User: My target is a DUF1508 domain-containing protein from Actinoplanes, possibly just one domain of it.

Target sequence: MAERIIGAMRTADGYWRVEVVKEGRGQWFRVWHGATVVHDRAGISTVQRILGDTFDTLQPVEIESGAA

Starting antibody Fv: VH: EVQLQQSGPELVKPGASVKISCKASGYDFTDYPLHWVKQSHGKSLEWVGYTNPYSGSTGYNQKFKSKATLTLDNSSRTAYMELRSLTSEDSAVYYCVRMSFLLFLPSKDYWGQGTTLTVSS VL: DIKMTQSPSSMYASLGERVTITCKASQGIYNWLSWFQQKPGKSPKTLIYRASNLLDGVPSRFSGSGSGQDYSLTISSLEYEDMGIYYCLQVNNFRATFGAGTKLELK

Modelled complex:
Amino acid sequence: MAERIIGAMRTADGYWRVEVVKEGRGQWFRVWHGATVVHDRAGISTVQRILGDTFDTLQPVEIESGAA
Amino acid sequence: EVQLQQSGPELVKPGASVKISCKASGYDFTDYPLHWVKQSHGKSLEWVGYTNPYSGSTGYNQKFKSKATLTLDNSSRTAYMELRSLTSEDSAVYYCVRMSFLLFLPSKDYWGQGTTLTVSS
Amino acid sequence: DIKMTQSPSSMYASLGERVTITCKASQGIYNWLSWFQQKPGKSPKTLIYRASNLLDGVPSRFSGSGSGQDYSLTISSLEYEDMGIYYCLQVNNFRATFGAGTKLELK
């Protein structure tokens, strides 16, 4: 089954973009900086580690066609 | 199985403080923030704040910033809410809640059983 | 913080009736909204996540819809077990806002 992007978020400073990816019964995060995927198939603890202090600033945004 | 077990009911006098606990099990404690919610009169739900066990950060509803203090003990997988300078307006049922991260995962929110606080006046 | 305005605050409805409850957000929330049911003496129970997705085990007579700022919960044919209080919830930057609740009573 093809993957679907079911949600998207950005940090308030706009530096990080995080997508919620669903494929079959699996779900994970994809972390972007600009056009670069920094981590794929990430769990929430990995997202927290990468985003650091900006994690609590995540807010929903419209789903975009990514550079990937 | 995810469970949030709260401390038992409290009957306290005005002016006192109380500390309510919420022990988590069945998941990695650092993966999800824990939220606290006040329910007054069996209906009115108000968000008190959250704690994030991963970073130790907290956020408060401004209404509760001078009333509540949220803390964690990661070693015991327990969150705490201390309410101070109690008045009859603080009488309510208080819940700890593990909410879905940004409401996008197909998982339910997990609610503690609630802790009834009665401030006698 | 985002304000959630829920209506009605209470209502009476007959068995088999179609019931609609609404929530309006003070800004767009990109479908990041849940609906809950709370029965007397019980903790709240999630019915719908991400505006329109039913949790497993929730009867199909429940549905959610909406986008932007405006969201609705519909019960297509009310049943006796549907009595209780219904709430919407949004979370943004880990800050949560509930609707004021709708008490649903059978006539």
């Amino acid at each position: 089954m093809a993957e679907r992007i079911i949600g998207a978020m950005r940090t308030a400073d706009g530096y990080w973009r995080v997508e919620v990816v669903k494929e079959g019964r699996g779900q994970w995060f994809r972390v972007w900086h600009g056009a670069t995927v920094v981590h794929d198939r990430a769990g929430i603890s990995t997202v927290q580690r990468i985003l650091g202090d900006t994690f609590d600033t995540l807010q929903p945004v419209e789903i975009e066609s990514g550079a990937a | 199985e995810v469970q949030l077990q709260q401390s038992g009911p409290e009957l306290v006098k005005p002016g006192a403080s109380v500390k309510i606990s919420c022990k988590a099990s069945g998941y990695d404690f650092t993966d999800y923030p824990l939220h606290w919610v006040k329910q007054s009169h069996g209906k009115s739900l108000e968000w008190v704040g959250y704690t994030n066990p991963y970073s130790g950060s907290t956020g408060y509803n401004q209404k509760f910033k001078s009333k509540a203090t949220l803390t964690l003990d990661n070693s015991s997988r327990t969150a705490y809410m201390e309410l101070r300078s109690l008045t009859s307006e603080d009488s309510a049922v208080y819940y700890c809640v593990r909410m879905s991260f940004l409401l996008f995962l197909p998982s339910k929110d997990y609610w503690g059983q609630g802790t009834t606080l009665t401030v006698s006046s | 913080d985002i304000k959630m305005t829920q209506s009605p605050s209470s209502m009476y409805a007959s068995l088999g009736e179609r019931v609609t409850i609404t929530c309006k957000a003070s800004q767009g929330i990109y479908n990041w909204l849940s609906w809950f049911q709370q029965k007397p003496g019980k903790s709240p129970k999630t019915l719908i996540y991400r505006a329109s997705n039913l949790l497993d085990g929730v009867p199909s007579r429940f549905s959610g819809s909406g986008s932007g700022q405006d969201y609705s919960l519909t019960i297509s044919s009310l049943e006796y077990e549907d009595m209780g209080i219904y709430y919407c919830l949004q979370v943004n930057n880990f800050r949560a806002t509930f609707g004021a609740g709708t008490k649903l009573e059978l006539k």

Where is the site?

Expert: It spans helical residues including I44, Q48, F55 and D56, strand residues I6 and Q27, and the loop around P60. All structures and binding effects here are computed, with no experimental measurements behind them. Numbering is sequential along each chain; H: and L: mark the antibody's heavy and light chains, and unprefixed residues are the target's.

User: The first step combines H:F104I and L:N92H. In CDR-H3, H:F104 grazes Q27 and F29; in CDR-L3, L:N92 rests against P60. What happens?

Expert: Predicted affinity decreases, so the start remains the current lead. The variant cannot be placed reliably, which leaves the cause open.

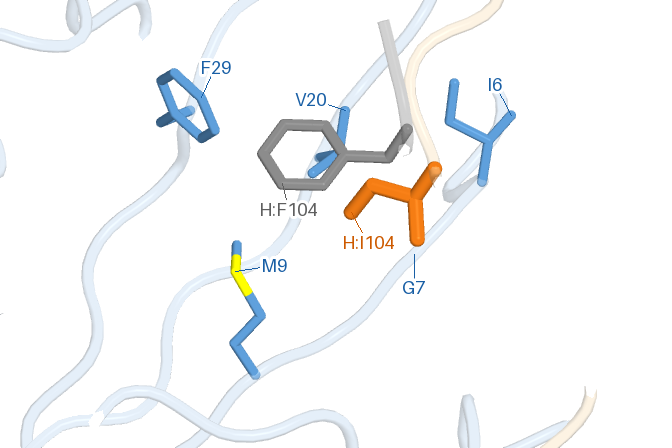
H:F104I near I6, G7, M9, V20 and F29, with old side chains gray, new ones orange and target residues blue. In every panel, a dashed line is a polar contact in that particular model; the discussion ignores those that don't recur across predictions.

User: What about H:F104L with H:N52D? H:N52, in CDR-H2, hydrogen-bonds to Q48.

Expert: There is a large decrease in predicted affinity, again without a dependable pose. Aspartate cannot donate a hydrogen bond as asparagine does, which may contribute.

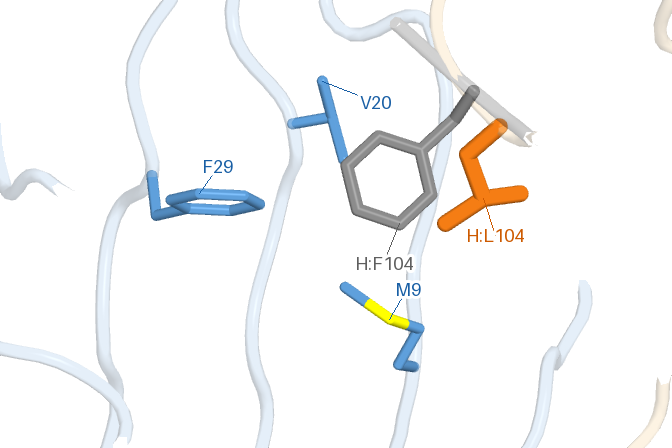
H:F104L, overlaid on the earlier design's pose, near M9, V20 and F29.

User: And H:N52W with H:D31I? In CDR-H1, H:D31 lies against I44.

Expert: Predicted affinity falls sharply, and the pose is uncertain. Tryptophan may fit poorly where a small amide meets Q48, but neither substitution is isolated.

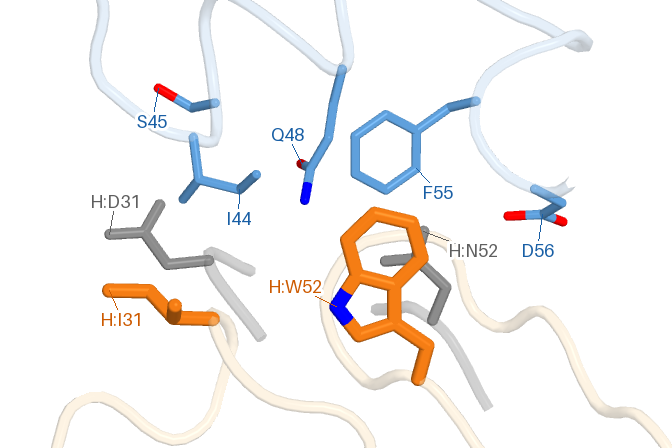
H:N52W and H:D31I near I44, S45, Q48, F55 and D56.

User: How about H:F104Y with L:N93R? L:N93 touches T57 and forms a backbone-to-backbone hydrogen bond with L58.

Expert: Predicted affinity increases, making this the current lead. L:R93 keeps those contacts and also hydrogen-bonds to Q59, probably thanks to its longer reach. H:Y104 only brushes F29 and I44, and H:L105 leaves Q27.

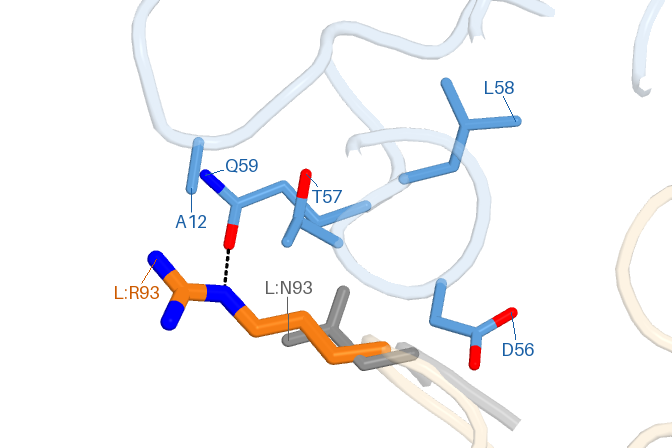
L:N93R near D56, T57, L58 and Q59.

User: Suppose the arginine moves over, through L:N92R and L:R93N. L:N92 now just skims L58, Q59 and P60, while L:R93 engages T57, L58 and Q59.

Expert: Predicted affinity decreases, and the current lead stands. L:R92 hydrogen-bonds to Q59 and touches P60, but L:N93 retains only faint contacts. Arginine seems more useful at L:93.

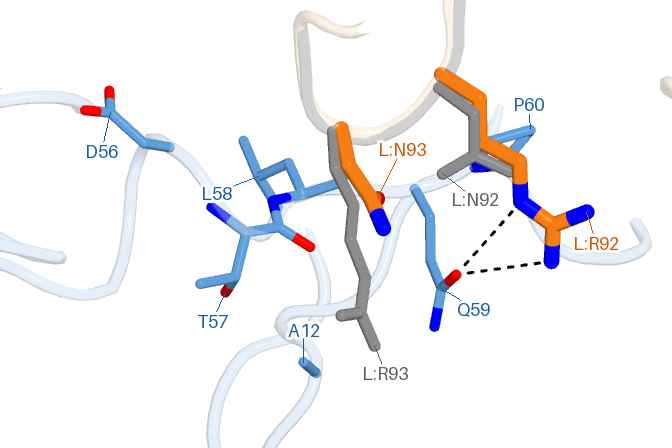
L:N92R and L:R93N near T57, L58, Q59 and P60.

User: What do H:S57K and H:L105E do? H:S57, in CDR-H2, hydrogen-bonds to D56, and H:L105, in CDR-H3, sits against I6.

Expert: They increase predicted affinity and carry forward. H:K57 forms a salt bridge with D53 and hydrogen-bonds to its backbone. H:E105 keeps I6, adding a salt bridge with K22 and a backbone hydrogen bond to Q27, while H:Y104 settles against F29. Complementary charges plausibly explain the gain.

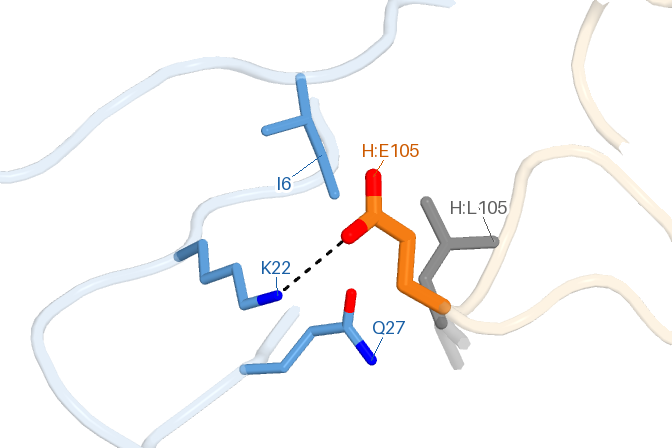
H:L105E near I6, K22 and Q27.

User: Within CDR-H3, what about H:L102F and H:L103P? H:L102 contacts M9, and H:L103 lightly touches M9 and V20.

Expert: With an increase in predicted affinity, this becomes the current lead. H:F102 spreads across M9, F29, I44, F55 and L58, a hydrophobic patch that likely suits its broad ring. H:P103 makes no lasting contact but may reshape the loop: H:Y104 shifts from Q27 and F29 to I6 and G7, and H:F101 trades L58 for Q48.

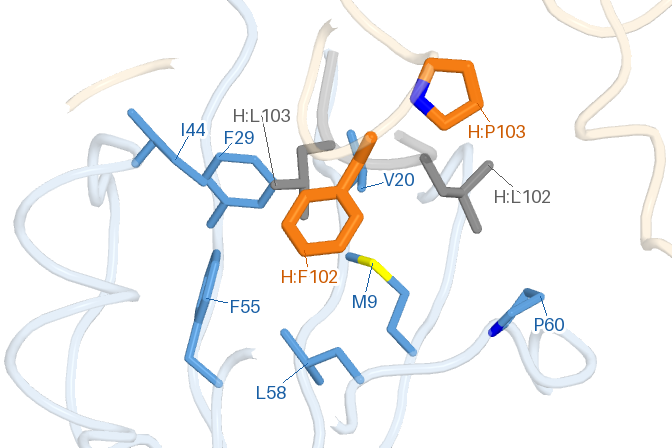
H:L102F and H:L103P near M9, F29, I44, F55 and L58.

User: Now H:F101Y with L:N92D? H:F101 lies against I44, Q48 and F55; L:N92 grazes Q59 and P60.

Expert: Predicted affinity decreases, so both are dropped. H:Y101 keeps its contacts and adds a hydrogen bond to Q48, but L:D92 disengages, L:R93 no longer rests on Q59, and H:K57 loses its packing with D53. Those losses may outweigh the added bond.

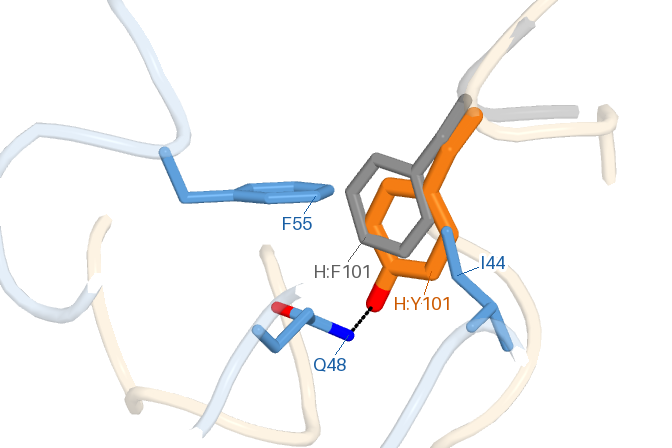
H:F101Y near I44, Q48 and F55.

User: What about H:P33L and L:Y30H? H:P33, in CDR-H1, has no consistent contact; L:Y30, in CDR-L1, covers P60, V61 and E62.

Expert: The pair increases predicted affinity and joins the current lead. L:H30 keeps P60 and hydrogen-bonds to E62, suggesting that a polar ring suits this acidic loop. H:L33 stays off the target, so any effect is probably indirect. H:K57 gains a salt bridge with D56 and H:Y54 meets S45, while hydrogen bonds from H:Y50 and H:N52 to D56, and from H:T30 to Q48, disappear.

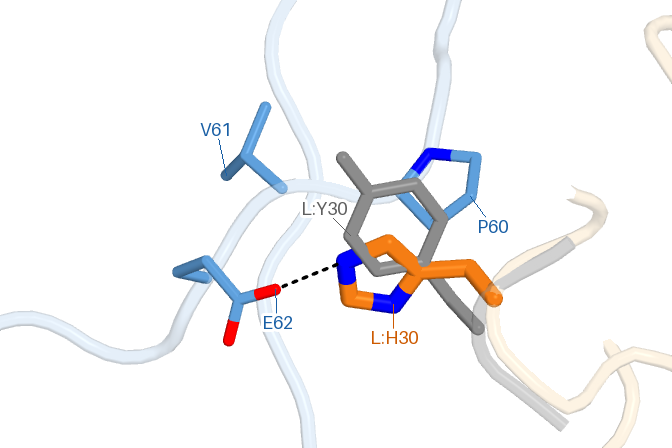
L:Y30H near P60, V61 and E62.

User: And H:D31T with L:R93K? H:D31 still touches I44; L:R93 contacts T57 and Q59 and hydrogen-bonds to the D56 backbone.

Expert: Predicted affinity is essentially unchanged, and the current lead stays. H:T31 keeps I44, L:K93 keeps only T57, and H:F102 picks up F29. Lysine's length and charge may suffice, unless the substitutions offset each other.

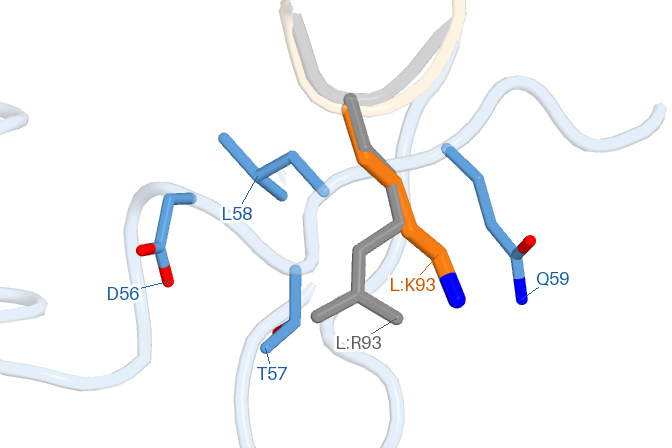
L:R93K near D56, T57, L58 and Q59.

User: How does L:R93N fare with L:W32D? L:W32, in CDR-L1, leans on M9 and P60.

Expert: Predicted affinity decreases steeply. L:D32 loses hold of the target, and L:N93 only skims D56, L58 and Q59. The drop exceeds that of the earlier step containing L:R93N, hinting that tryptophan's nonpolar surface matters, though the backgrounds differ.

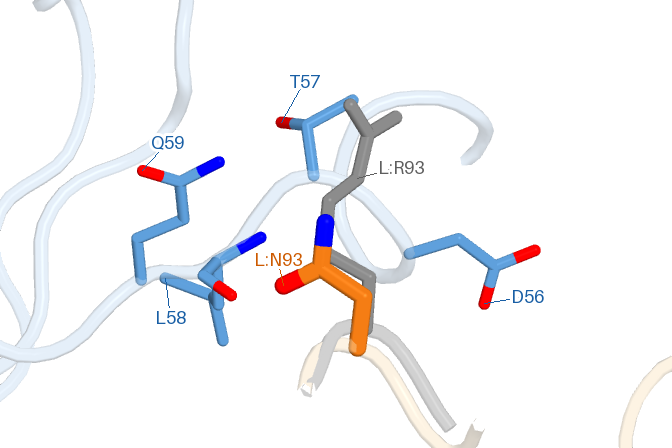
L:R93N near D56, T57, L58 and Q59.

User: What follows from H:N52G and H:F102Q? H:N52 bonds to Q48, and H:F102 contacts M9, I44, F55 and L58.

Expert: A large decrease in predicted affinity, with no trustworthy pose. Glycine removes the hydrogen-bonding amide, and glutamine presumably suits the hydrophobic patch poorly; either could be responsible.

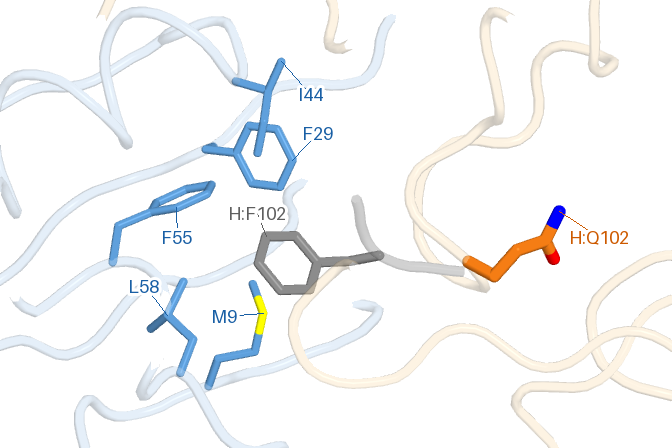
H:F102Q near M9, F29, I44, F55 and L58.

User: What of H:D31N with H:Y104I? Besides H:D31 on I44, this affects H:Y104, which lies over I6, G7 and V20 and makes a backbone hydrogen bond to Q27.

Expert: Predicted affinity drops greatly. H:N31 keeps I44, whereas H:I104 contacts G7, M9 and V20 but loses I6 and the Q27 bond. New contacts from H:F102 to F29, H:P106 to Q27 and L:R50 to I6 do not compensate. A flat ring may cover these strands better than a branched side chain.

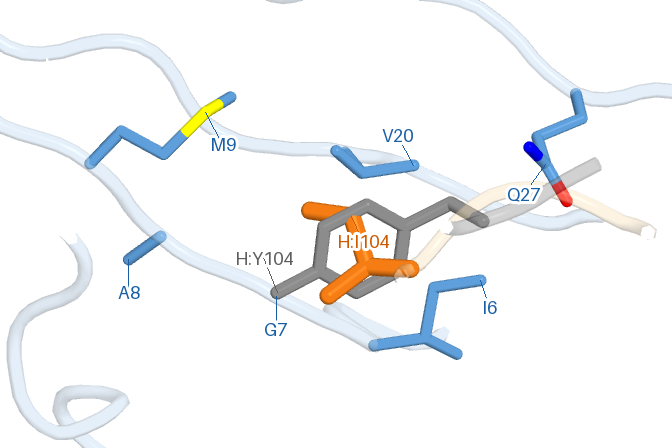
H:Y104I near I6, G7, M9, V20 and Q27.

User: And H:Y104L with H:Y54I? H:Y54, in CDR-H2, rests on S45 and Q48.

Expert: Here too the decrease in predicted affinity is large. H:I54 keeps both contacts, but H:L104 shifts as isoleucine does, losing I6 and the Q27 bond. H:D31 leaves I44 and H:F101 leaves Q48, although H:E105 engages Q27 and H:F102 reaches F29. This fits an aromatic preference at H:104.

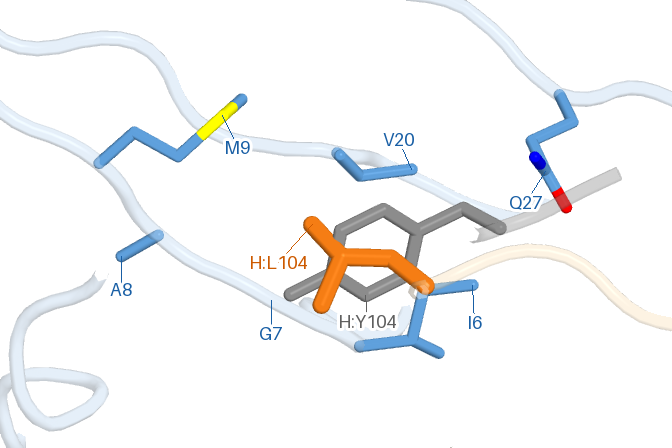
H:Y104L near I6, G7, M9, V20 and Q27.

User: What about L:H30D and L:R50Q? L:H30 touches P60 and bonds to E62; L:R50, in CDR-L2, grazes I6.

Expert: Predicted affinity decreases, so neither is kept. L:D30 retains P60 but loses the bond to E62, which probably repels it, and L:Q50 has no stable contact. H:D31 gains a hydrogen bond to S45 and H:Y104 reaches M9, apparently too little to compensate.

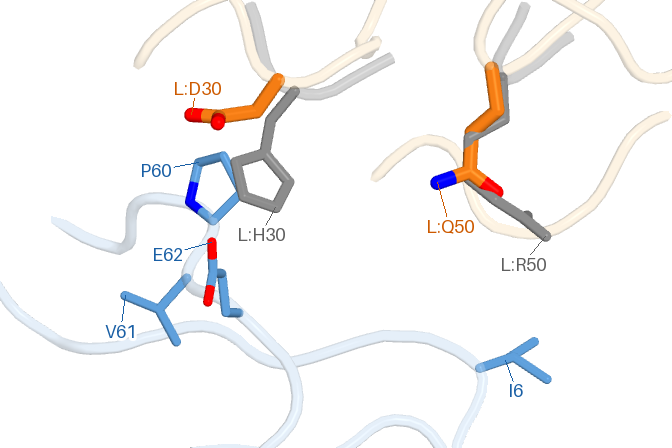
L:H30D and L:R50Q near I6, P60, V61 and E62.

User: Which design is best overall?

Expert: The one carrying H:P33L, H:S57K, H:L102F, H:L103P, H:F104Y, H:L105E, L:Y30H and L:N93R. Its predicted affinity is far above the start's, and its interface is modelled with confidence.

Final sequence: VH: EVQLQQSGPELVKPGASVKISCKASGYDFTDYLLHWVKQSHGKSLEWVGYTNPYSGKTGYNQKFKSKATLTLDNSSRTAYMELRSLTSEDSAVYYCVRMSFFPYEPSKDYWGQGTTLTVSS VL: DIKMTQSPSSMYASLGERVTITCKASQGIHNWLSWFQQKPGKSPKTLIYRASNLLDGVPSRFSGSGSGQDYSLTISSLEYEDMGIYYCLQVNRFRATFGAGTKLELK

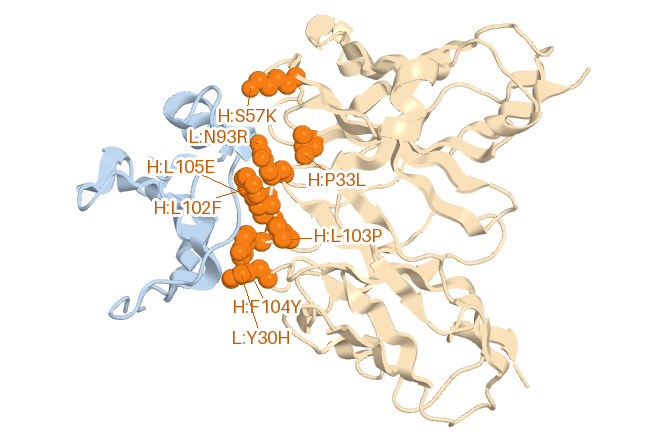
The final complex, with the target pale blue, the binder pale orange and side chains that differ from the start as orange spheres.

User: So what does this target want from a binder?

Expert: The predictions favor an aromatic core: H:F101 and H:F102 on the patch around I44 and F55, H:Y104 over I6, G7 and V20, and L:W32 on M9 and P60. H:Y54 and L:F94 flank it, against Q48 and F55 respectively.

Around that core they favor matched polar groups: H:N52 for Q48, H:K57 for D53 and D56, L:H30 for E62, L:N92 for Q59, and a long basic side chain at L:93 near T57.

They disfavor aliphatic residues at H:104, glutamine at H:102, replacing H:N52, and aspartate at L:30, L:32 or L:92. Every step pairs substitutions, so these individual preferences remain inferences.